# Fitting a nanobody to the strands and loops of CyaY

The site on CyaY, an iron-sulfur cluster assembly protein from unclassified Burkholderiales, posed a mixed chemical problem. Its strands and loops placed greasy side chains among charged groups and exposed backbone, so a binder had to bury nonpolar surface without stranding polar atoms away from water.

Target sequence: MSETQFLHRVEETLVRIEAALDEAGVDADCSRSGHVLTIELENGAQIVVNAQAPTRQIWVASRSSGAMHFDADADRWIDRRSGAELFESLSRVVTALRGAETHLLG

Starting nanobody: QVQLQESGGGLVQAGGSLRLSCAASGSVYNIALMGWYRQAPGKEREFVAGIILGILTDYADSVKGRFTISRDNAKNTVYLQMNSLKPEDTAVYYCAVNDGRSGGFVTLKPEDYDYWGQGTQVTVSS

Computed backbone of the complex, before any changes:
Amino acid sequence: MSETQFLHRVEETLVRIEAALDEAGVDADCSRSGHVLTIELENGAQIVVNAQAPTRQIWVASRSSGAMHFDADADRWIDRRSGAELFESLSRVVTALRGAETHLLG
Amino acid sequence: QVQLQESGGGLVQAGGSLRLSCAASGSVYNIALMGWYRQAPGKEREFVAGIILGILTDYADSVKGRFTISRDNAKNTVYLQMNSLKPEDTAVYYCAVNDGRSGGFVTLKPEDYDYWGQGTQVTVSS
């Protein structure tokens, strides 16, 4: 995958994350800077989603969950260490940080 | 390979300020974590401050409100601004980075960092 193809796909993914948060009714303040999405939850907890072009990966980090990274796999993003899909992982992180079950649909 | 060089340490009176710098060289664009740790004589190395993905900051309770971590993305340099210094802040301060290859890291654990600097001495007199 070329860098241009990767960044285009990242942009689509970030847009879908923001939409998924809205659809799930999550009260979050989202901000974007290039290919960095910062999600601030109502309680002040933050999640960062960032593209890493040299490795062709999306990274997800929070202070409590540490960092995870995802590789492109067909139409999805997969954490090779766990086998977890990006939106499944985001759902778990948001659920843990909010204290309320949250399902983010990709 | 990443190499780290700390600077900015020294002797300062209580209530004073110092600014530490850590310059990372080599292939550093992929660095996900940069942090500061310190070790006083006879104590274990402890977390001071960290910055994740250049955005999320975290601080040890003992320095929160007095210390500020920041990163200059253009220079791959992390800074630690230390204000209202106390004698108990006396320690060797180490810069550390994680290149993102380790999974499941926690910013408060030194074993999660891949590269460490040589350290710079900070001494706060009463």

All structures and effects on binding were computed, from a prediction model's assessment of the interface, rather than measured. Numbering is sequential along each chain, not by an antibody scheme. Each variant was made from and compared with the incumbent, the best design so far.

## 1. S102E

Ser102, in the binder's CDR3, only grazed target Arg81. Here S102E kept predicted binding steady. The backbone of Glu102 hydrogen-bonded to target His69, and that of binder Gly104 to target Asp79, but these additions brought no evident benefit.

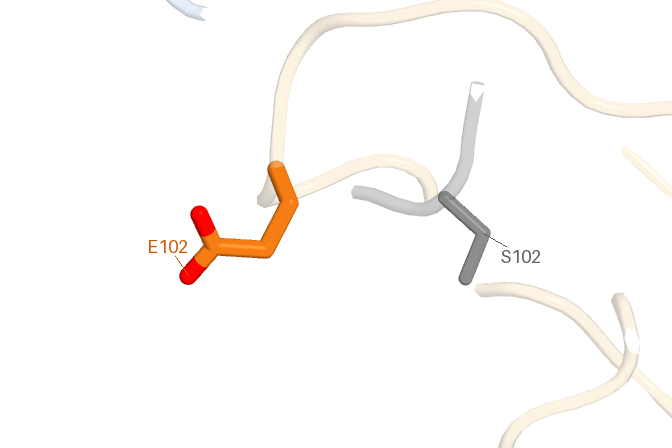
S102E, with the old binder laid onto the new pose, the old side chain gray and the new orange; target residues, blue in other close-ups, are too distant to draw. Each close-up shows one of several predicted models, with close polar atoms joined by dashes; a bond that most other predictions lack is treated as absent in the text.

## 2. L53D

Leu53, in the binder's CDR2, rested against target Ala61. With L53D in place, predicted binding fell. No reliable pose emerged, but the cost of partly burying a carboxylate was a plausible cause.

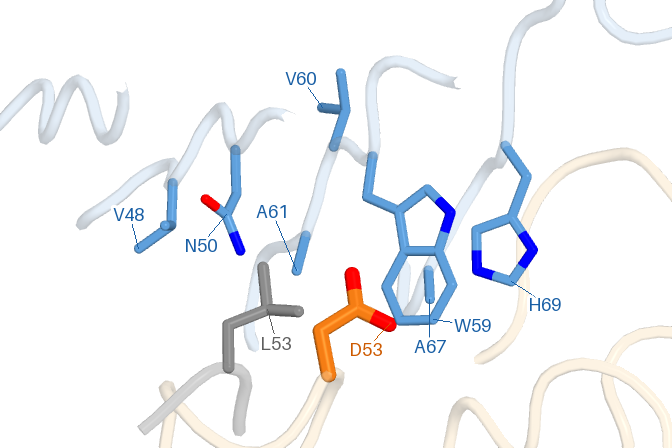
L53D, with target residues including Trp59, Val60, Ala61 and His69.

## 3. L56I+T57Y

In CDR2, binder Leu56 lay against target Gln46, Val48, Ala61 and Ser62, while the backbone of binder Thr57 hydrogen-bonded to target Arg63. When L56I+T57Y was examined, computed binding was diminished. The variant could not be placed confidently, and neither isoleucine's different branching nor tyrosine's bulk could be blamed alone.

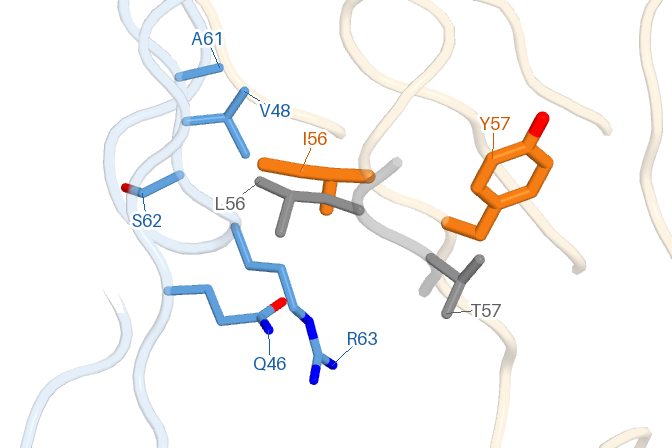
L56I+T57Y, with target Gln46, Val48, Ala61, Ser62 and Arg63.

## 4. L56V

The binder was altered by L56V alone, at the leucine touching target Gln46, Val48, Ala61 and Ser62. Its predicted grip was thereby loosened, and the pose became uncertain. Valine is also hydrophobic, so leucine's reach and shape probably mattered.

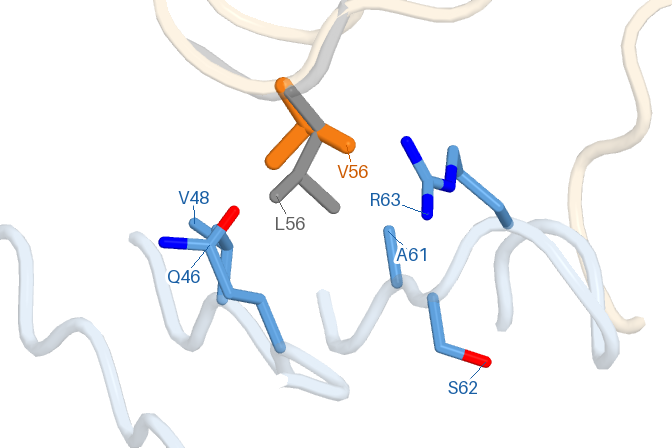
L56V laid onto the earlier design's pose, with target Gln46, Val48, Ala61, Ser62 and Arg63.

## 5. I55T

Binder Ile55, also in CDR2, sat on target Val36 and Val48. What was modeled in this case was I55T, and it appeared to impair binding. There was no dependable pose to inspect, but threonine's smaller size and hydroxyl likely made it a poorer partner for the valines.

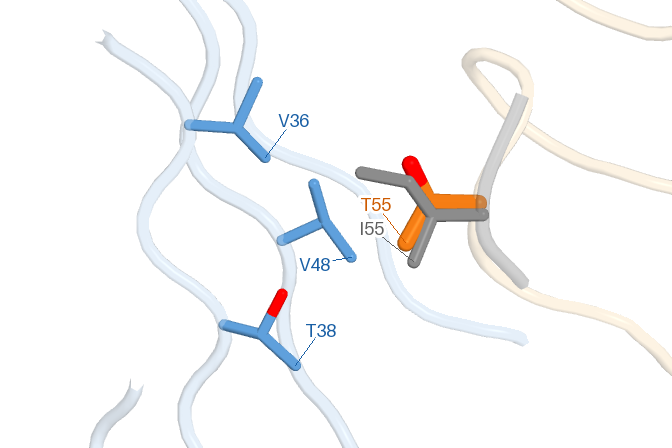
I55T, with target Val36, Thr38 and Val48.

## 6. G100R+S102V

In CDR3, binder Gly100 skimmed target Trp59 and His69, and binder Ser102 skimmed target Arg81. Consider G100R+S102V, which tended to leave predicted binding alone. Val102 settled against target Arg81, while Arg100 hardly met target His69, so the added bulk probably buried little useful surface.

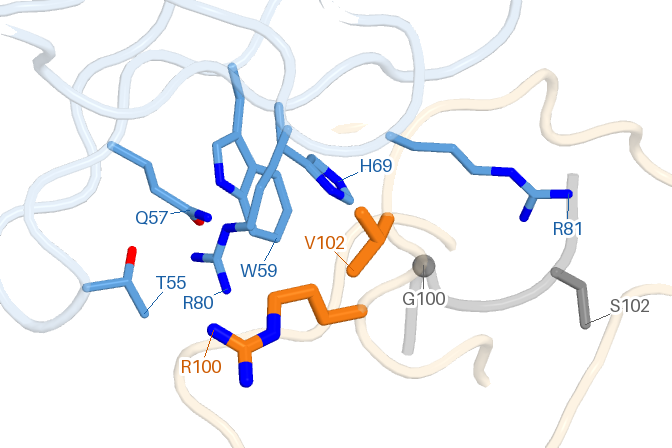
G100R+S102V, with the old binder laid onto the new pose and target residues including Trp59, His69 and Arg81.

## 7. I55F

This substitution replaced the binder isoleucine resting on target Val36 and Val48 with an aromatic residue. Here I55F lowered predicted binding and left no trustworthy pose. Together with the threonine result, this suggested that the patch preferred an aliphatic side chain of about isoleucine's size.

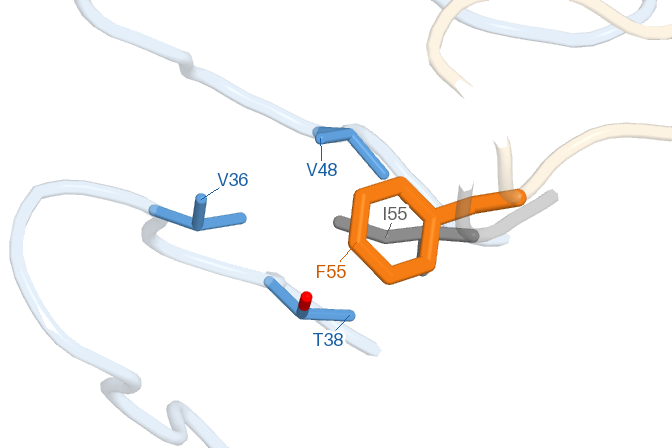
I55F, with target Val36, Thr38 and Val48.

## 8. Y29V

Tyr29, in the binder's CDR1, made only glancing contact with target Pro54. With Y29V in place, computed binding stayed level. Val29 found no consistent partner, which suggested that the tyrosine ring had been contributing little.

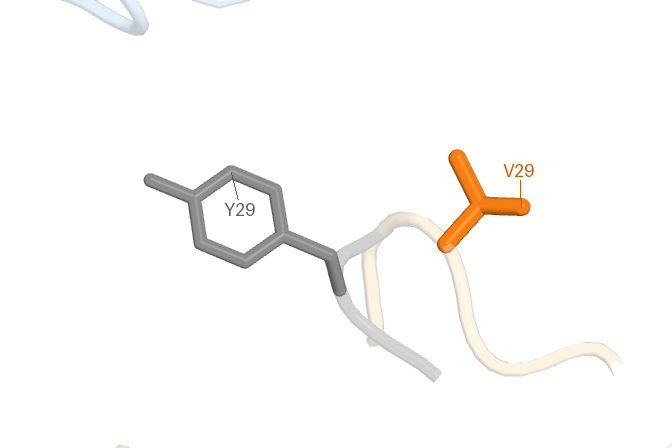
Y29V, with the old binder laid onto the new pose and no target residue near enough to draw.

## 9. F105Y

Phe105, in the binder's CDR3, just brushed target Ala67. When F105Y was examined, predicted binding was unaffected. Tyr105 leaned on target Ser65 and hydrogen-bonded to its backbone, but binder Leu56 lost target Gln46 and binder Asp58 lost target Arg63. The gains and losses may have canceled.

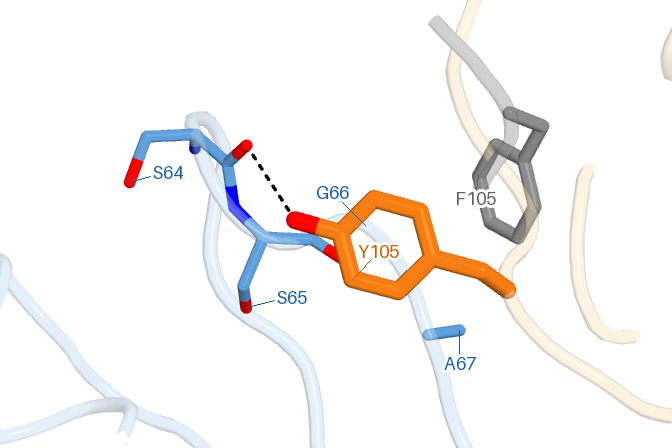
F105Y, with the old binder laid onto the new pose and target Ser64, Ser65, Gly66 and Ala67.

## 10. T57E

The binder was altered by T57E, where its backbone had hydrogen-bonded to target Arg63. Its modeled grip was kept as it was. Glu57 scarcely reached that arginine and formed no salt bridge, a reminder that neighboring opposite charges need not pair up.

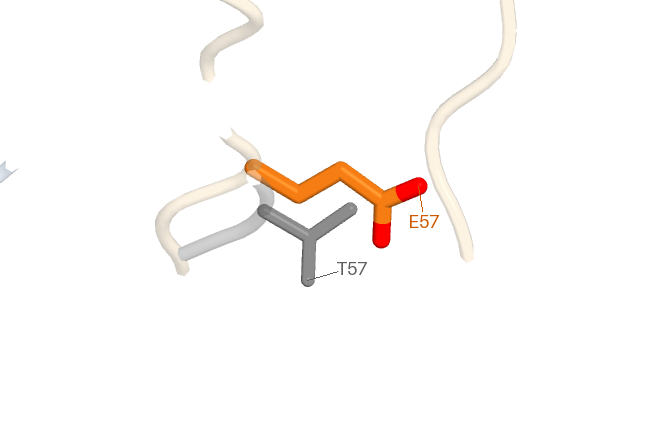
T57E, with no target residue near enough to draw.

## 11. L56D

Binder Leu56 still nestled among target Gln46, Val48, Ala61 and Ser62. The substitution modeled in this case was L56D, and it appeared to impair binding. The pose was unresolved. Aspartate branches like leucine but is charged, so the position probably needed nonpolar character as well as shape.

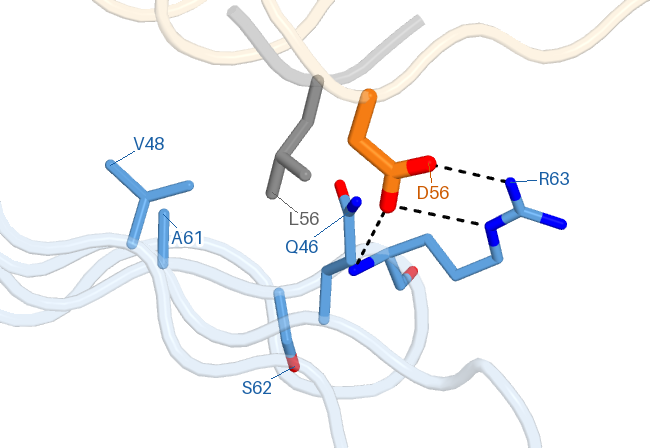
L56D, with target Gln46, Val48, Ala61, Ser62 and Arg63.

## 12. G100Y+S102Y

Binder Gly100 had only faint contact with target Trp59 and His69, as did binder Ser102 with target Arg81. Consider G100Y+S102Y, which tended to leave computed binding unchanged. Tyr100 lay against target Trp59, Ala67 and His69, with its backbone bonded to the histidine, and the Tyr102 backbone hydrogen-bonded to target Arg81. These richer contacts did not explain the flat result.

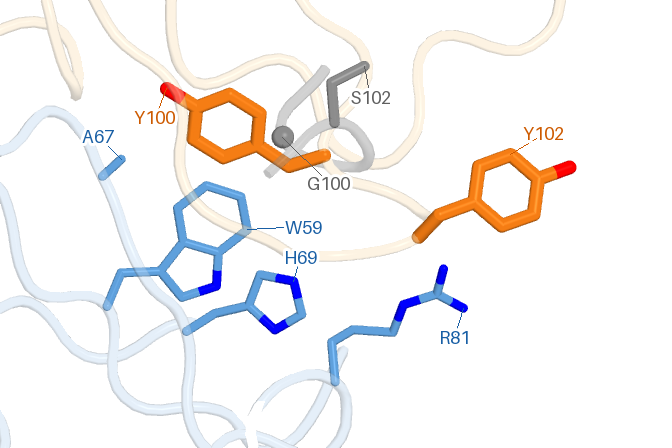
G100Y+S102Y, with target Trp59, Ala67, His69 and Arg81.

## 13. Y29L

The incumbent was still the starting design, whose Tyr29 grazed target Pro54. Here Y29L raised predicted binding greatly, and the variant became the incumbent.

Leu29 packed against the target's helical Pro54 and Thr55, and the pose shifted. Binder Leu56 gained contact with target Arg63 as binder Asp58 lost it. The backbone of binder Asp99 hydrogen-bonded to target His69, and binder Gly100 paired backbone to backbone with target Ala67. Since valine had made no difference, removing the ring was apparently not enough. Leucine probably had the reach and shape to seat CDR1 on the helix.

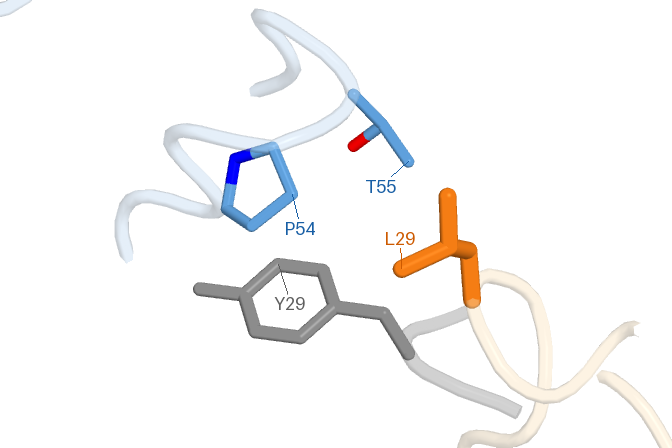
Y29L, with the old binder laid onto the new pose and target Pro54 and Thr55.

## 14. L56Y+T57Y

Binder Leu56 now touched target Gln46, Val48, Ala61, Ser62 and Arg63, and the backbone of binder Thr57 bonded to that arginine. With L56Y+T57Y in place, predicted binding fell sharply, and no credible pose remained. The rings may have crowded CDR2 off the surface, though their effects could not be separated.

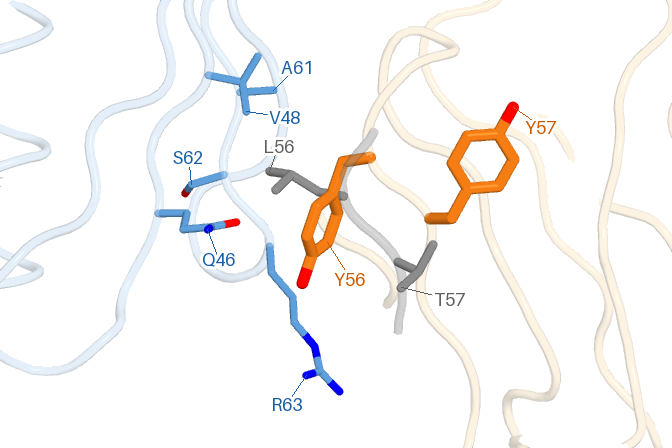
L56Y+T57Y, with target Gln46, Val48, Ala61, Ser62 and Arg63.

## 15. F105W

In the incumbent's pose, binder Phe105 only brushed target Arg63. When F105W was examined, predicted binding was enhanced, and the substitution was carried forward with Y29L.

The pose shifted again, and Trp105 packed against target Val60, Ser65, Gly66, Ala67, Met68 and Val93. Binder Val106 gained packing and a backbone-to-backbone hydrogen bond with target Ala67. The backbone of binder Gly104 switched from target Ser64 to Asp79, while binder Asp99 and Gly100 lost their recent bonds. The larger indole probably spanned a largely nonpolar patch that phenylalanine could not fill. Tyrosine had not filled it either, though it was tried before Y29L.

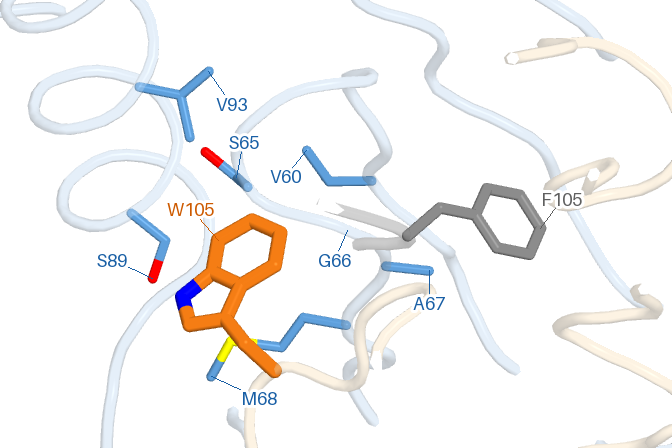
F105W, with the old binder laid onto the new pose and target residues including Val60, Ala67, Met68 and Val93.

## 16. L53N+G100Y

The binder was altered by L53N+G100Y, where Leu53 had rested on target Trp59 and Ala61 and Gly100 had skimmed target Trp59 and His69. Its predicted grip was thereby tightened, and both substitutions joined the incumbent.

Asn53 kept leucine's partners and added hydrogen bonds to target His69 and the backbone of target Val60. Tyr100 lay against target Met68, His69 and Asp79, hydrogen-bonding to the aspartate and to the histidine's backbone. Binder Ile52 gained target Ala61 and Ala67, and binder Ile55 gained target Asn50, while binder Ala32 lost target Trp59 and binder Leu56 lost target Val48.

A neutral amide could plausibly satisfy polar groups here without aspartate's charge penalty. Still, neither substitution was tried alone, and G100Y had brought no gain with a different partner in the starting design, so the credit belonged to the pair.

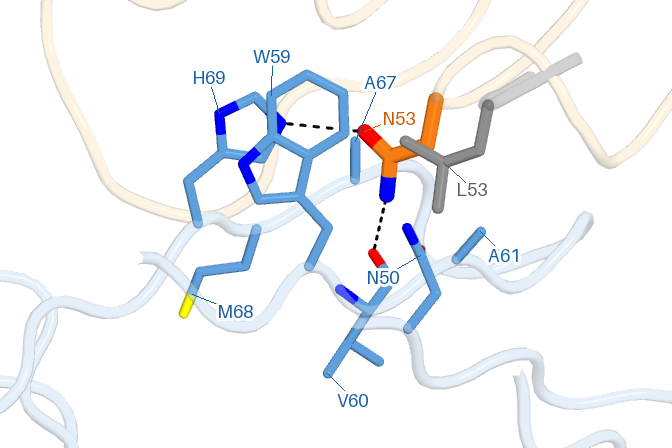
L53N, with target residues including Trp59, Val60, Ala61 and His69.

## 17. V106G

Binder Val106, in CDR3, held target Ala67 through both packing and a backbone hydrogen bond. What was modeled here was V106G, and it appeared to impair binding. Gly106 kept the bond but lost the packing. Among other rearrangements, binder Trp105 lost target Val60, and the backbone of binder Gly104 traded target Asp79 for Arg81. Valine likely both covered the alanine and braced the loop, which flexible glycine could not do.

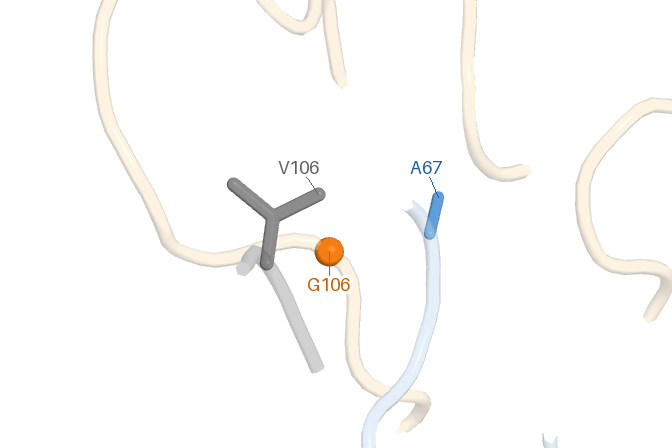
V106G, with target Ala67.

## 18. I52W

Binder Ile52, in CDR2, fitted against target Ala61, Gly66 and Ala67. Consider I52W, which worsened predicted binding severely. Trp52 kept those partners and added target Arg63. However, binder Asn53 lost its contact with target Ala61 and its bonds to target Val60 and His69, bonding to target Asn50 instead. The bulky indole probably pushed its neighbor out of a favorable arrangement.

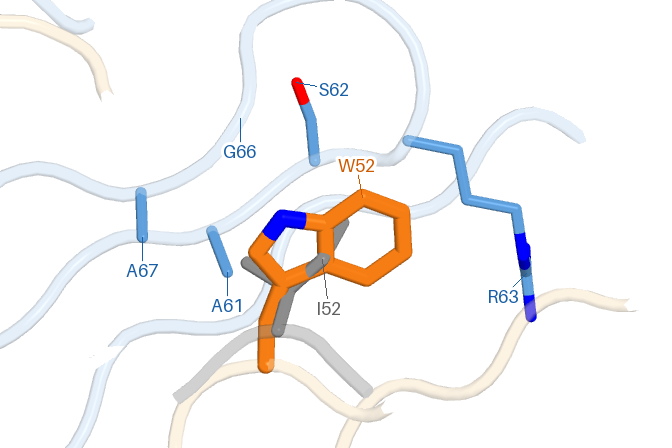
I52W, with target Ala61, Ser62, Arg63, Gly66 and Ala67.

## What this target wanted from a binder

The best design was variant 16, carrying Y29L+L53N+G100Y+F105W. It had a confidently modeled interface and was predicted to bind far better than the start.

Final sequence: QVQLQESGGGLVQAGGSLRLSCAASGSVLNIALMGWYRQAPGKEREFVAGIINGILTDYADSVKGRFTISRDNAKNTVYLQMNSLKPEDTAVYYCAVNDYRSGGWVTLKPEDYDYWGQGTQVTVSS

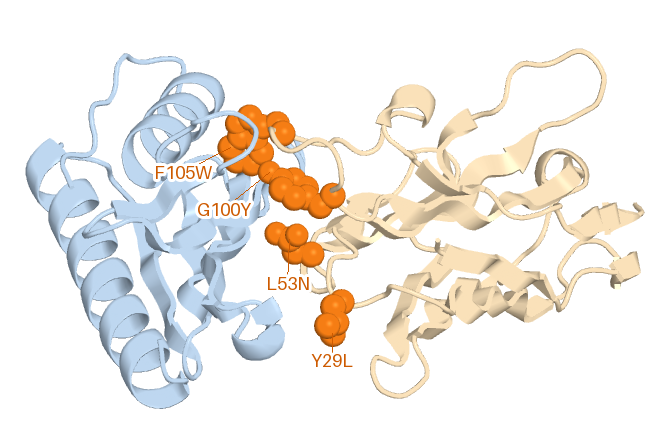
The whole final complex, with the target pale blue, the binder pale orange and the side chains that differ from the start as orange spheres.

CDR2 and CDR3 carried the interface. In the binder's CDR2, the predictions favored medium-sized aliphatic side chains: Ile52, Ile55 and Leu56, over the target surface around Val48, Ala61 and Ala67. In CDR3, they favored the large ring of Trp105 against target Val60, Met68 and Val93, with binder Val106 alongside. They also favored, as a pair, a neutral amide at binder position 53 and tyrosine at 100, both combining packing with hydrogen bonds around target His69. Leucine at binder position 29 gave the largest predicted gain, although it was not among the final contacts.

The predictions disfavored aspartate at binder positions 53 and 56, a shorter side chain at 56, threonine or phenylalanine at 55, tryptophan at 52 and glycine at 106. Both paired changes at 56 and 57 also fared poorly, while adding charge at 57, 100 or 102 brought no computed benefit.